# Greasy Patches and Small Gaps: A Minibinder on YgiN

The target is quinol monooxygenase YgiN, a bacterial protein.

Target sequence: MAQRLTVEFFVKAGMEADFEALALPAAARVRADDPGCLQYHFFHALGDSTKYVLVEAWDTAENLAAHGASPAIAGMRELGPLLAERSILHRYED

Starting binder sequence: SKKYLKIARELYEDLEEILEEEELSDEEIEEIHDKLSAKYLKYLKDKEIPEEVKEIIANFLSYLYKVAFGFVSLEEVREELEKLRDKAKEILKR

Structure prediction before any mutation:
Amino acid sequence: MAQRLTVEFFVKAGMEADFEALALPAAARVRADDPGCLQYHFFHALGDSTKYVLVEAWDTAENLAAHGASPAIAGMRELGPLLAERSILHRYED
Amino acid sequence: SKKYLKIARELYEDLEEILEEEELSDEEIEEIHDKLSAKYLKYLKDKEIPEEVKEIIANFLSYLYKVAFGFVSLEEVREELEKLRDKAKEILKR
């Protein structure tokens, strides 16, 4: 059963380039290396440079779980200091 | 097959430990996620483990990953972790 989720990120004003420099290469690695990845892209809000959403899709819950321990996302921990507020995660069931 | 009962008991205990914490540092959460990924990921491909147990594992590790990477707080997933603990306990009653 496909697993679909979004993560909304609220980046500190002025840190958008730093956010993208970490986030975009990580997303490319996830798409290339993590088994079961059907989608893993960051989208930028039109009209608000500080707002991004990561859209994810995984073919199984097991592959999503393995993604959490993947080397592909190791550098994404560095995104936290760039955020103005806590991210919002939504999981979409089936 | 009673291997899954041992796993369900360990899941119950690990979930209880996390749920007893009001707050964990970023470092502590990362260490827990690493430890529990190493402990449980192998069972997701084990044909002798019931799918119900694998679902608990997959969801547990996925929530831990999201907390460890700062996408959500432990408080935001507390209710979901409680549901996983209750599922593990239900399995142990069998």

The structures and the binding outcomes described here were all computed by models, and none was measured in a laboratory.

## Helix 2 beside G68

The first mutation to the starting binder, the first baseline, was H33K, on helix 2. The mutant was predicted to be a looser binder than the baseline. H33 had made only marginal contact with the target's G68, and the lysine that replaced it had no position the model could settle on. A plausible reason is that a long, charged, flexible chain finds little to hold beside a glycine, which has no side chain to offer. The baseline kept H33.

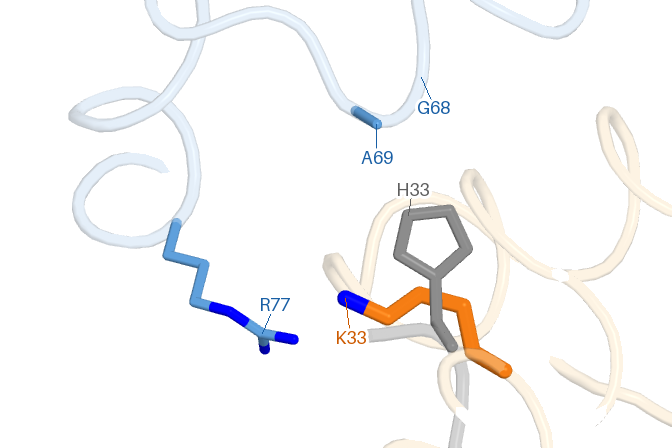
Close-up of H33K, with the old side chain in gray, the new one in orange and the target's G68, A69 and R77 in blue. Here and below, any dashes link polar atoms that lie close in one sampled model; the discussion ignores those that don't recur across predictions.

## Helix 3 over L5, A65 and L89

Two mutations on helix 3 came next, made together: S62Y/K66F. With the baseline as the point of comparison, the predicted outcome was a gain. S62 had only grazed the target's A61, L64 and A65, whereas Y62 lay against L5, L64 and R91. K66 had rested on L89, and F66 covered L5, V7 and L89. Binder residue V72 lost its contact with L89. Replacing a charged chain with an aromatic one probably suited this greasy patch, but the pair alone could not show how much each mutation contributed. The double mutant became the new baseline.

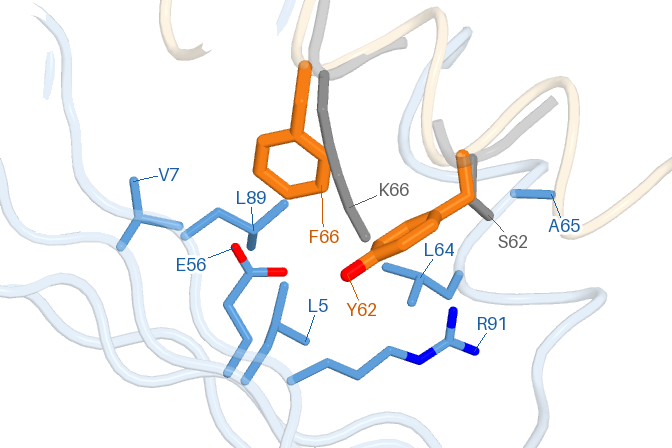
Close-up of S62Y and K66F, with the target's L5, V7, E56, L64, A65, L89 and R91.

L61R, one position before Y62, followed. For the binder in complex with the target, this was predicted to be an affinity-reducing change. L61 had been only loosely in touch with the target's A65. R61 gained a firmer contact there, and its side chain hydrogen-bonded to the backbone of A65. Nearby, Y62 picked up a hydrogen bond to E56 but left R91, and F66 let go of L5. The likely cost was a large, charged group set against a small, nonpolar alanine, which the new hydrogen bond did not repay. The baseline stayed as it was.

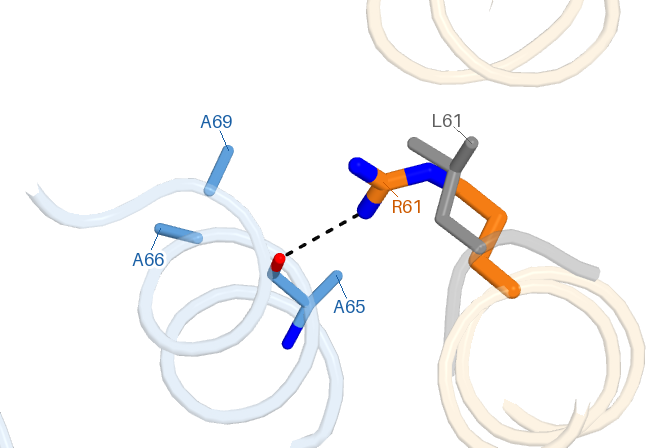
Close-up of L61R, with the target's A65, A66 and A69.

N59D changed a helix 3 residue that hydrogen-bonded to the target's R91. Introduced into the baseline, it was predicted to produce no net change in binding. The hydrogen bond disappeared, leaving D59 in slight contact with R91, while binder residue E76 came to rest against R86. Aspartate's negative charge near a positively charged arginine may have made up for the lost hydrogen bond. The baseline kept N59.

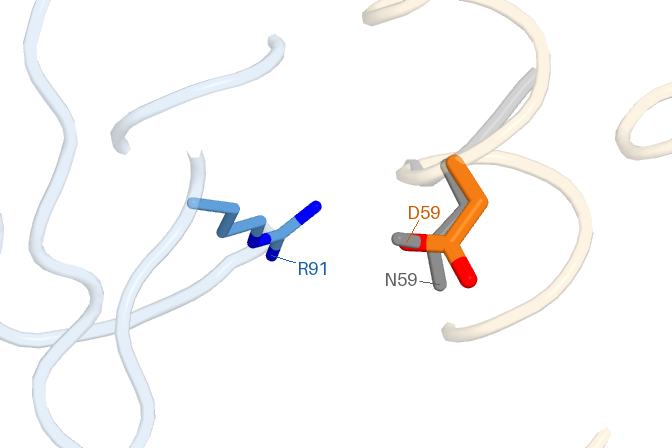
Close-up of N59D, with the target's R91.

D34F/F66L paired a mutation on helix 2 with one on helix 3. With both made in the binder, predicted binding went down. D34 had formed a salt bridge with the target's R77, and F34 held no steady contact with the target at all. F66 had covered L5, V7 and L89, while L66 kept only L89. The smaller leucine probably left part of the greasy patch uncovered, though the share owed to each mutation could not be separated. Neither was carried forward.

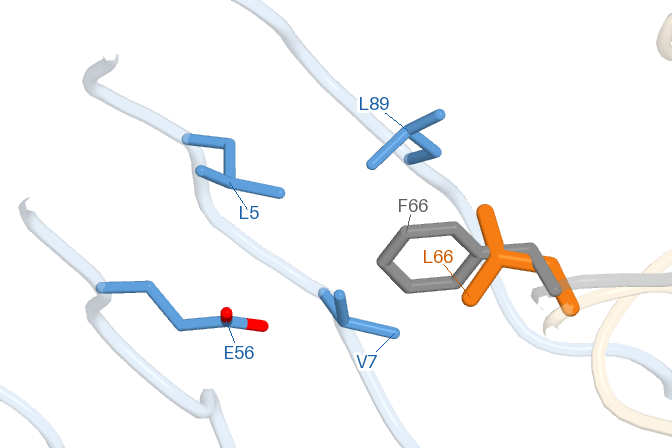
Close-up of F66L from the double mutant, with the target's L5, V7, E56 and L89.

## Helix 3 beside E62 and A61

K54N lay near the start of helix 3, close to the target's E62. The mutant was predicted to bind more tightly than the baseline. The position itself offered little explanation: K54 had just reached E62, and N54 just reached A61 and E62. The differences were elsewhere. H33's side chain hydrogen-bonded to the backbone of G68, and A58 gained contact with L64 and A65, while Y62 lost R91 and F66 lost L5. These contacts do not show clearly why the asparagine was favored, especially as lysine carries the charge opposite to that of E62. K54N joined the baseline.

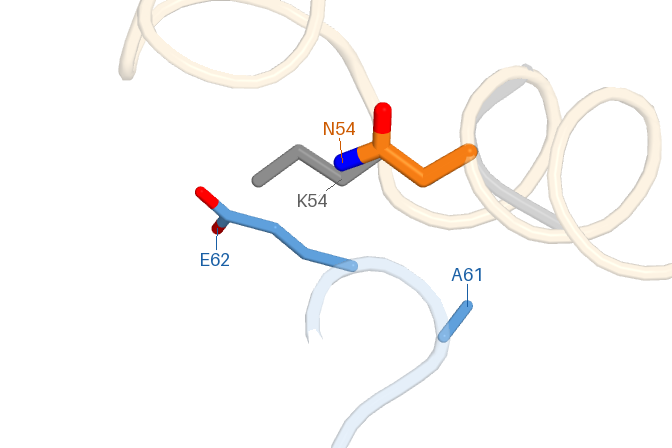
Close-up of K54N, with the old binder laid onto the new pose and the target's A61 and E62.

Y62S then returned position 62 to the serine of the starting binder. Against the baseline, the predicted outcome was a large gain. Y62 had touched L5, L64, H67 and L89 and hydrogen-bonded to E56. S62 gave all of that up for light contact with A61, L64 and A65. The binder also shifted on the target: Y65 now contacted H67 and hydrogen-bonded to it, and F66 regained L5, while H33 lost its hydrogen bond to G68 and A58 lost L64 and A65. A small residue here may have given its neighbors room to settle. Y62S was carried forward, so of the earlier pair only K66F remained.

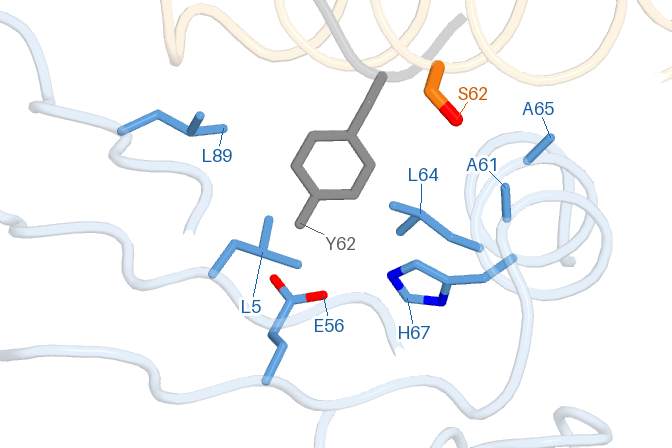
Close-up of Y62S, with the target's L5, E56, A61, L64, A65, H67 and L89.

A58W put the largest natural side chain where helix 3 met the target's A61. In the complex, this was predicted to be an affinity-reducing change. A58 had rested against A61, and W58 touched both A61 and E62. Against that small gain, N59 lost its hydrogen bond to R91 and E76 lost a salt bridge with R86. The tryptophan was probably too bulky for a site that alanine already filled. The baseline kept A58.

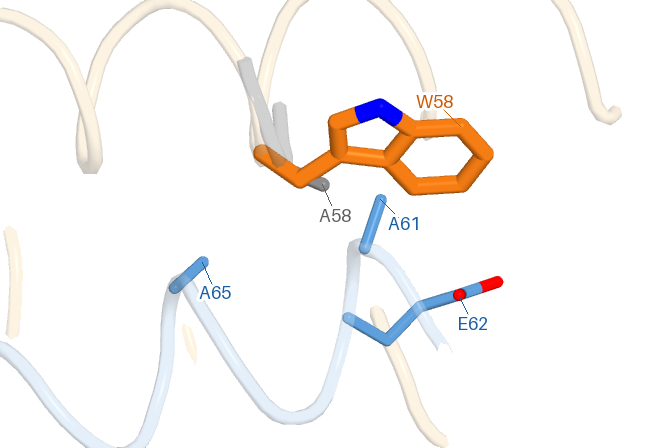
Close-up of A58W, with the target's A61, E62 and A65.

## Helix 3 from H67 to R91

Y65H/F69L altered two aromatic residues on the same helix. Introduced into the baseline, the pair was predicted to produce no net change in binding. Y65 had hydrogen-bonded to the target's H67 and lain against H67, G68 and I73. H65 kept only the contacts with H67 and G68. F69 had covered I73, M76 and R77, and L69 kept M76 alone. Small contacts gained by H33, S62 and V72 may have offset these losses. The baseline kept Y65 and F69.

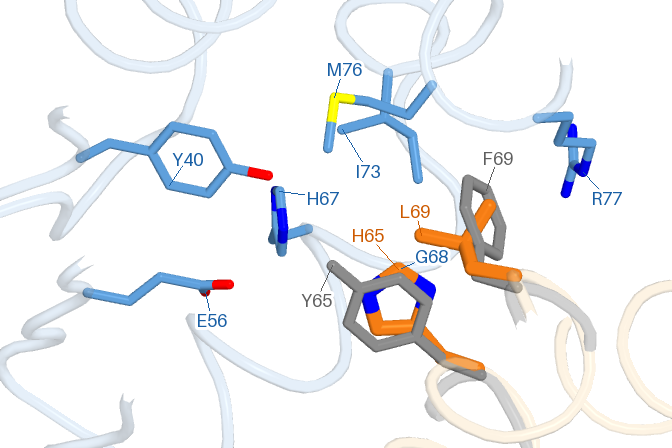
Close-up of Y65H and F69L, with the target's Y40, E56, H67, G68, I73, M76 and R77.

Y63D sat at the fringe of the interface, near the target's R91. With it in the binder, predicted binding stayed put. Both Y63 and D63 made only slight contact with R91. Elsewhere, the N59 hydrogen bond to R91 and the E76 salt bridge with R86 were both lost. Aspartate's charge, opposite to that of R91, may have helped to balance those losses. The baseline was unchanged.

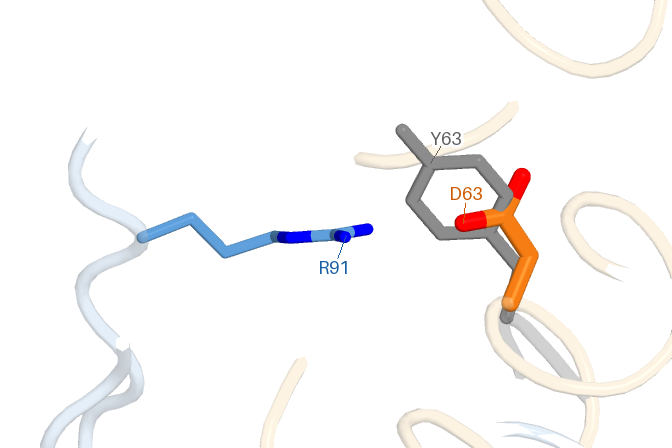
Close-up of Y63D, with the target's R91.

## The loop over V7 and F9, and its neighbors

F71Y added a single hydroxyl group to a loop residue lying on the target's V7, F9 and L89. The mutant was likely a tighter binder than the baseline, according to the prediction. Y71 kept all three contacts, so the aromatic ring still covered the greasy surface. N59, however, lost its hydrogen bond to R91. No new partner was seen for the hydroxyl, so the contacts do not explain the gain. F71Y was carried into the baseline.

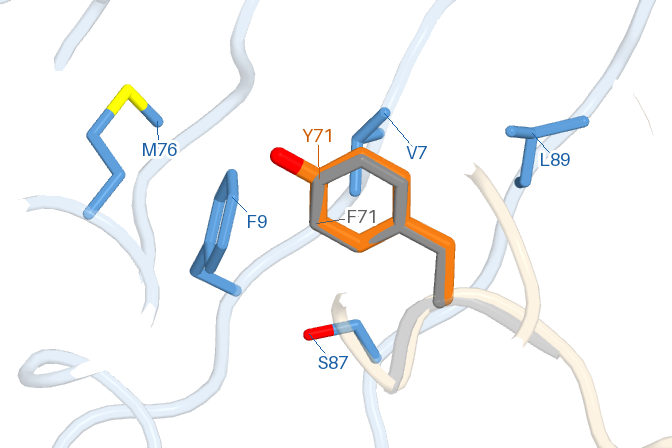
Close-up of F71Y, with the target's V7, F9, M76, S87 and L89.

D34Y/F66Y returned to the two positions that D34F/F66L had changed. Measured against the baseline, the predicted outcome was a large loss. D34 gave up its salt bridge with the target's R77, and Y34 found no steady contact. F66 had covered L5, L89 and R91; Y66 kept L5 and L89 and hydrogen-bonded to E56. N59 regained its hydrogen bond to R91, while H33 lost A69. A polar hydroxyl may have fitted poorly in the greasy patch, but the paired mutation leaves that uncertain. The baseline kept D34 and F66.

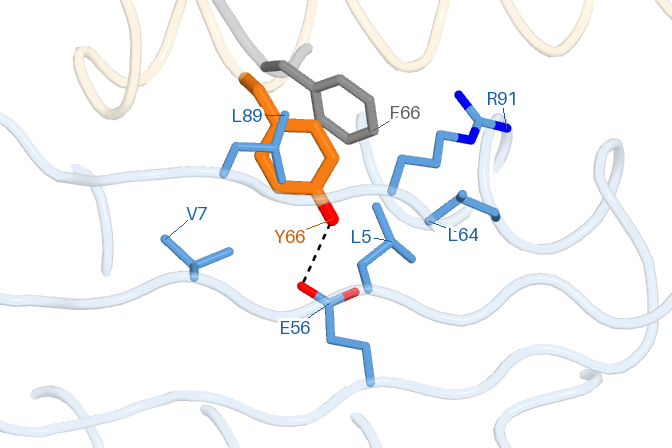
Close-up of F66Y from the double mutant, with the target's L5, V7, E56, L64, L89 and R91.

G70Y gave the loop a large side chain where it had none. For the complex, this was predicted to be an affinity-neutral change. G70 had made a backbone hydrogen bond to the target's R86. Y70 made one to S87 instead, lay against V7, F9, L54, E56 and M76, and hydrogen-bonded to Y40, E56 and H67. Y71, however, was displaced from V7 and F9. The newcomer probably took over greasy surface that Y71 already covered, so that much of the gain was exchange. The baseline kept G70.

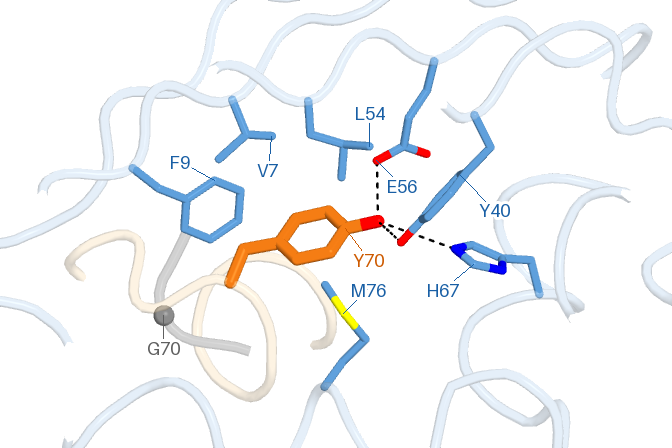
Close-up of G70Y, with the old binder laid onto the new pose and the target's V7, F9, Y40, L54, E56, H67 and M76.

## R77, R86 and A61

D34Q tested position 34 on its own. Introduced into the baseline, it was predicted to produce no net change in binding. D34 had held its salt bridge with the target's R77, whereas Q34, which is polar but uncharged, only brushed against that arginine. The salt bridge therefore seemed to contribute little by itself, perhaps because its benefit was offset by the cost of drawing two charged groups out of water. The baseline kept D34.

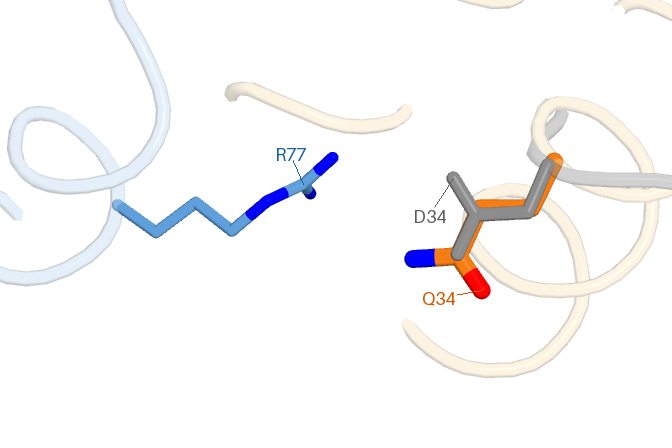
Close-up of D34Q, with the target's R77.

N59K/V72Q joined a mutation on helix 3 to one in the loop. With both in place, predicted binding stayed put. N59 had been in slight contact with the target's R91, and K59 had no steady contact, as might be expected of two positive charges. V72 had lightly touched R86 and L89; Q72 lay against L89 and made a backbone hydrogen bond to R86. H33 lost A69. The changes may simply have cancelled out. Neither mutation was kept.

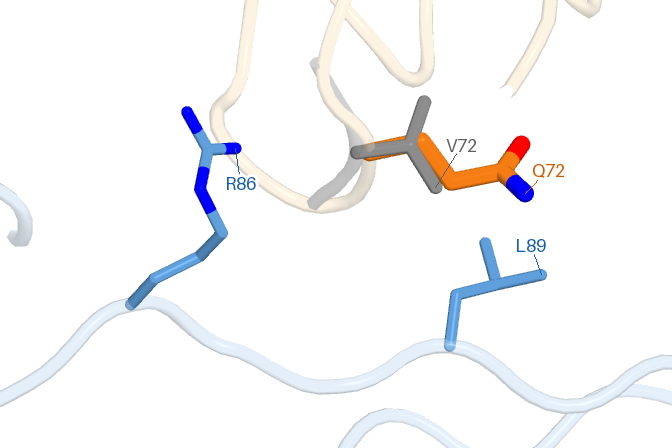
Close-up of V72Q from the double mutant, with the target's R86 and L89.

A58G trimmed the residue that A58W had enlarged. The mutant was predicted to bind more loosely than the baseline. A58 had rested against the target's A61, and G58 made only faint contact with A65. N59 regained its hydrogen bond to R91, which did not make up the difference. Losing the methyl group probably left a small greasy contact unfilled. The baseline kept A58.

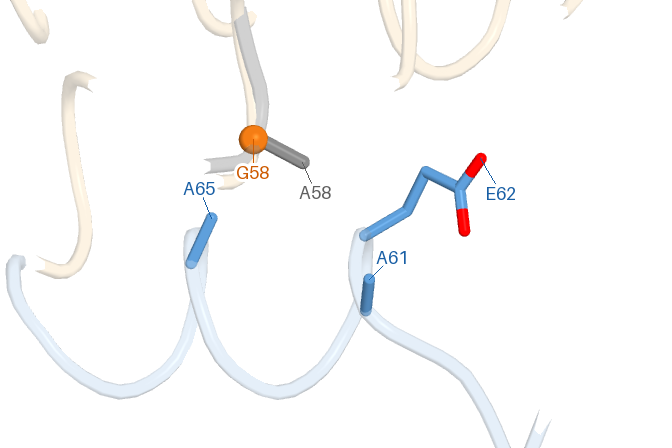
Close-up of A58G, with the target's A61, E62 and A65.

The best design overall was the baseline that F71Y had completed. It differed from the starting binder by K54N, K66F and F71Y, and was predicted to bind far better.

Final binder sequence: SKKYLKIARELYEDLEEILEEEELSDEEIEEIHDKLSAKYLKYLKDKEIPEEVNEIIANFLSYLYFVAFGYVSLEEVREELEKLRDKAKEILKR

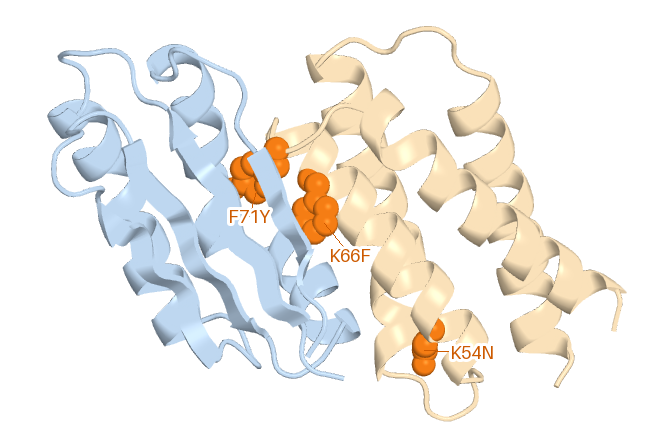
The whole final complex, with the target in pale blue, the binder in pale orange and the side chains that differ from the start as orange spheres.

## What this target wants from a binder

The predictions favored a helix and loop that cover the target's greasy surface with aromatic residues and keep small residues where the helix runs close. At position 66, phenylalanine over L5 and L89 looked best. Leucine and tyrosine there accompanied losses, but always alongside a change at D34. At position 71, an aromatic ring over V7, F9 and L89 was worth keeping, with tyrosine favored over phenylalanine.

Facing the target's A61, L64 and A65, size mattered most. Alanine at 58 was favored over both glycine and tryptophan, and serine at 62 over tyrosine. Arginine at 61 and lysine at 33 were disfavored, so added positive charge is best avoided at those two sites. Asparagine was favored over lysine at 54, for reasons the contacts left open.

Other positions looked more forgiving. D34 could pair with R77, yet glutamine served about as well. Changes at 59, 63 and 70 were also predicted to be neutral, as were the paired changes at 65 and 69 and the one at 72 made together with N59K. The broader lesson is that a new contact counts only for what it adds after its neighbors have adjusted: tyrosine at 70 gained many contacts with no predicted benefit, and serine at 62 gave up many and was strongly favored.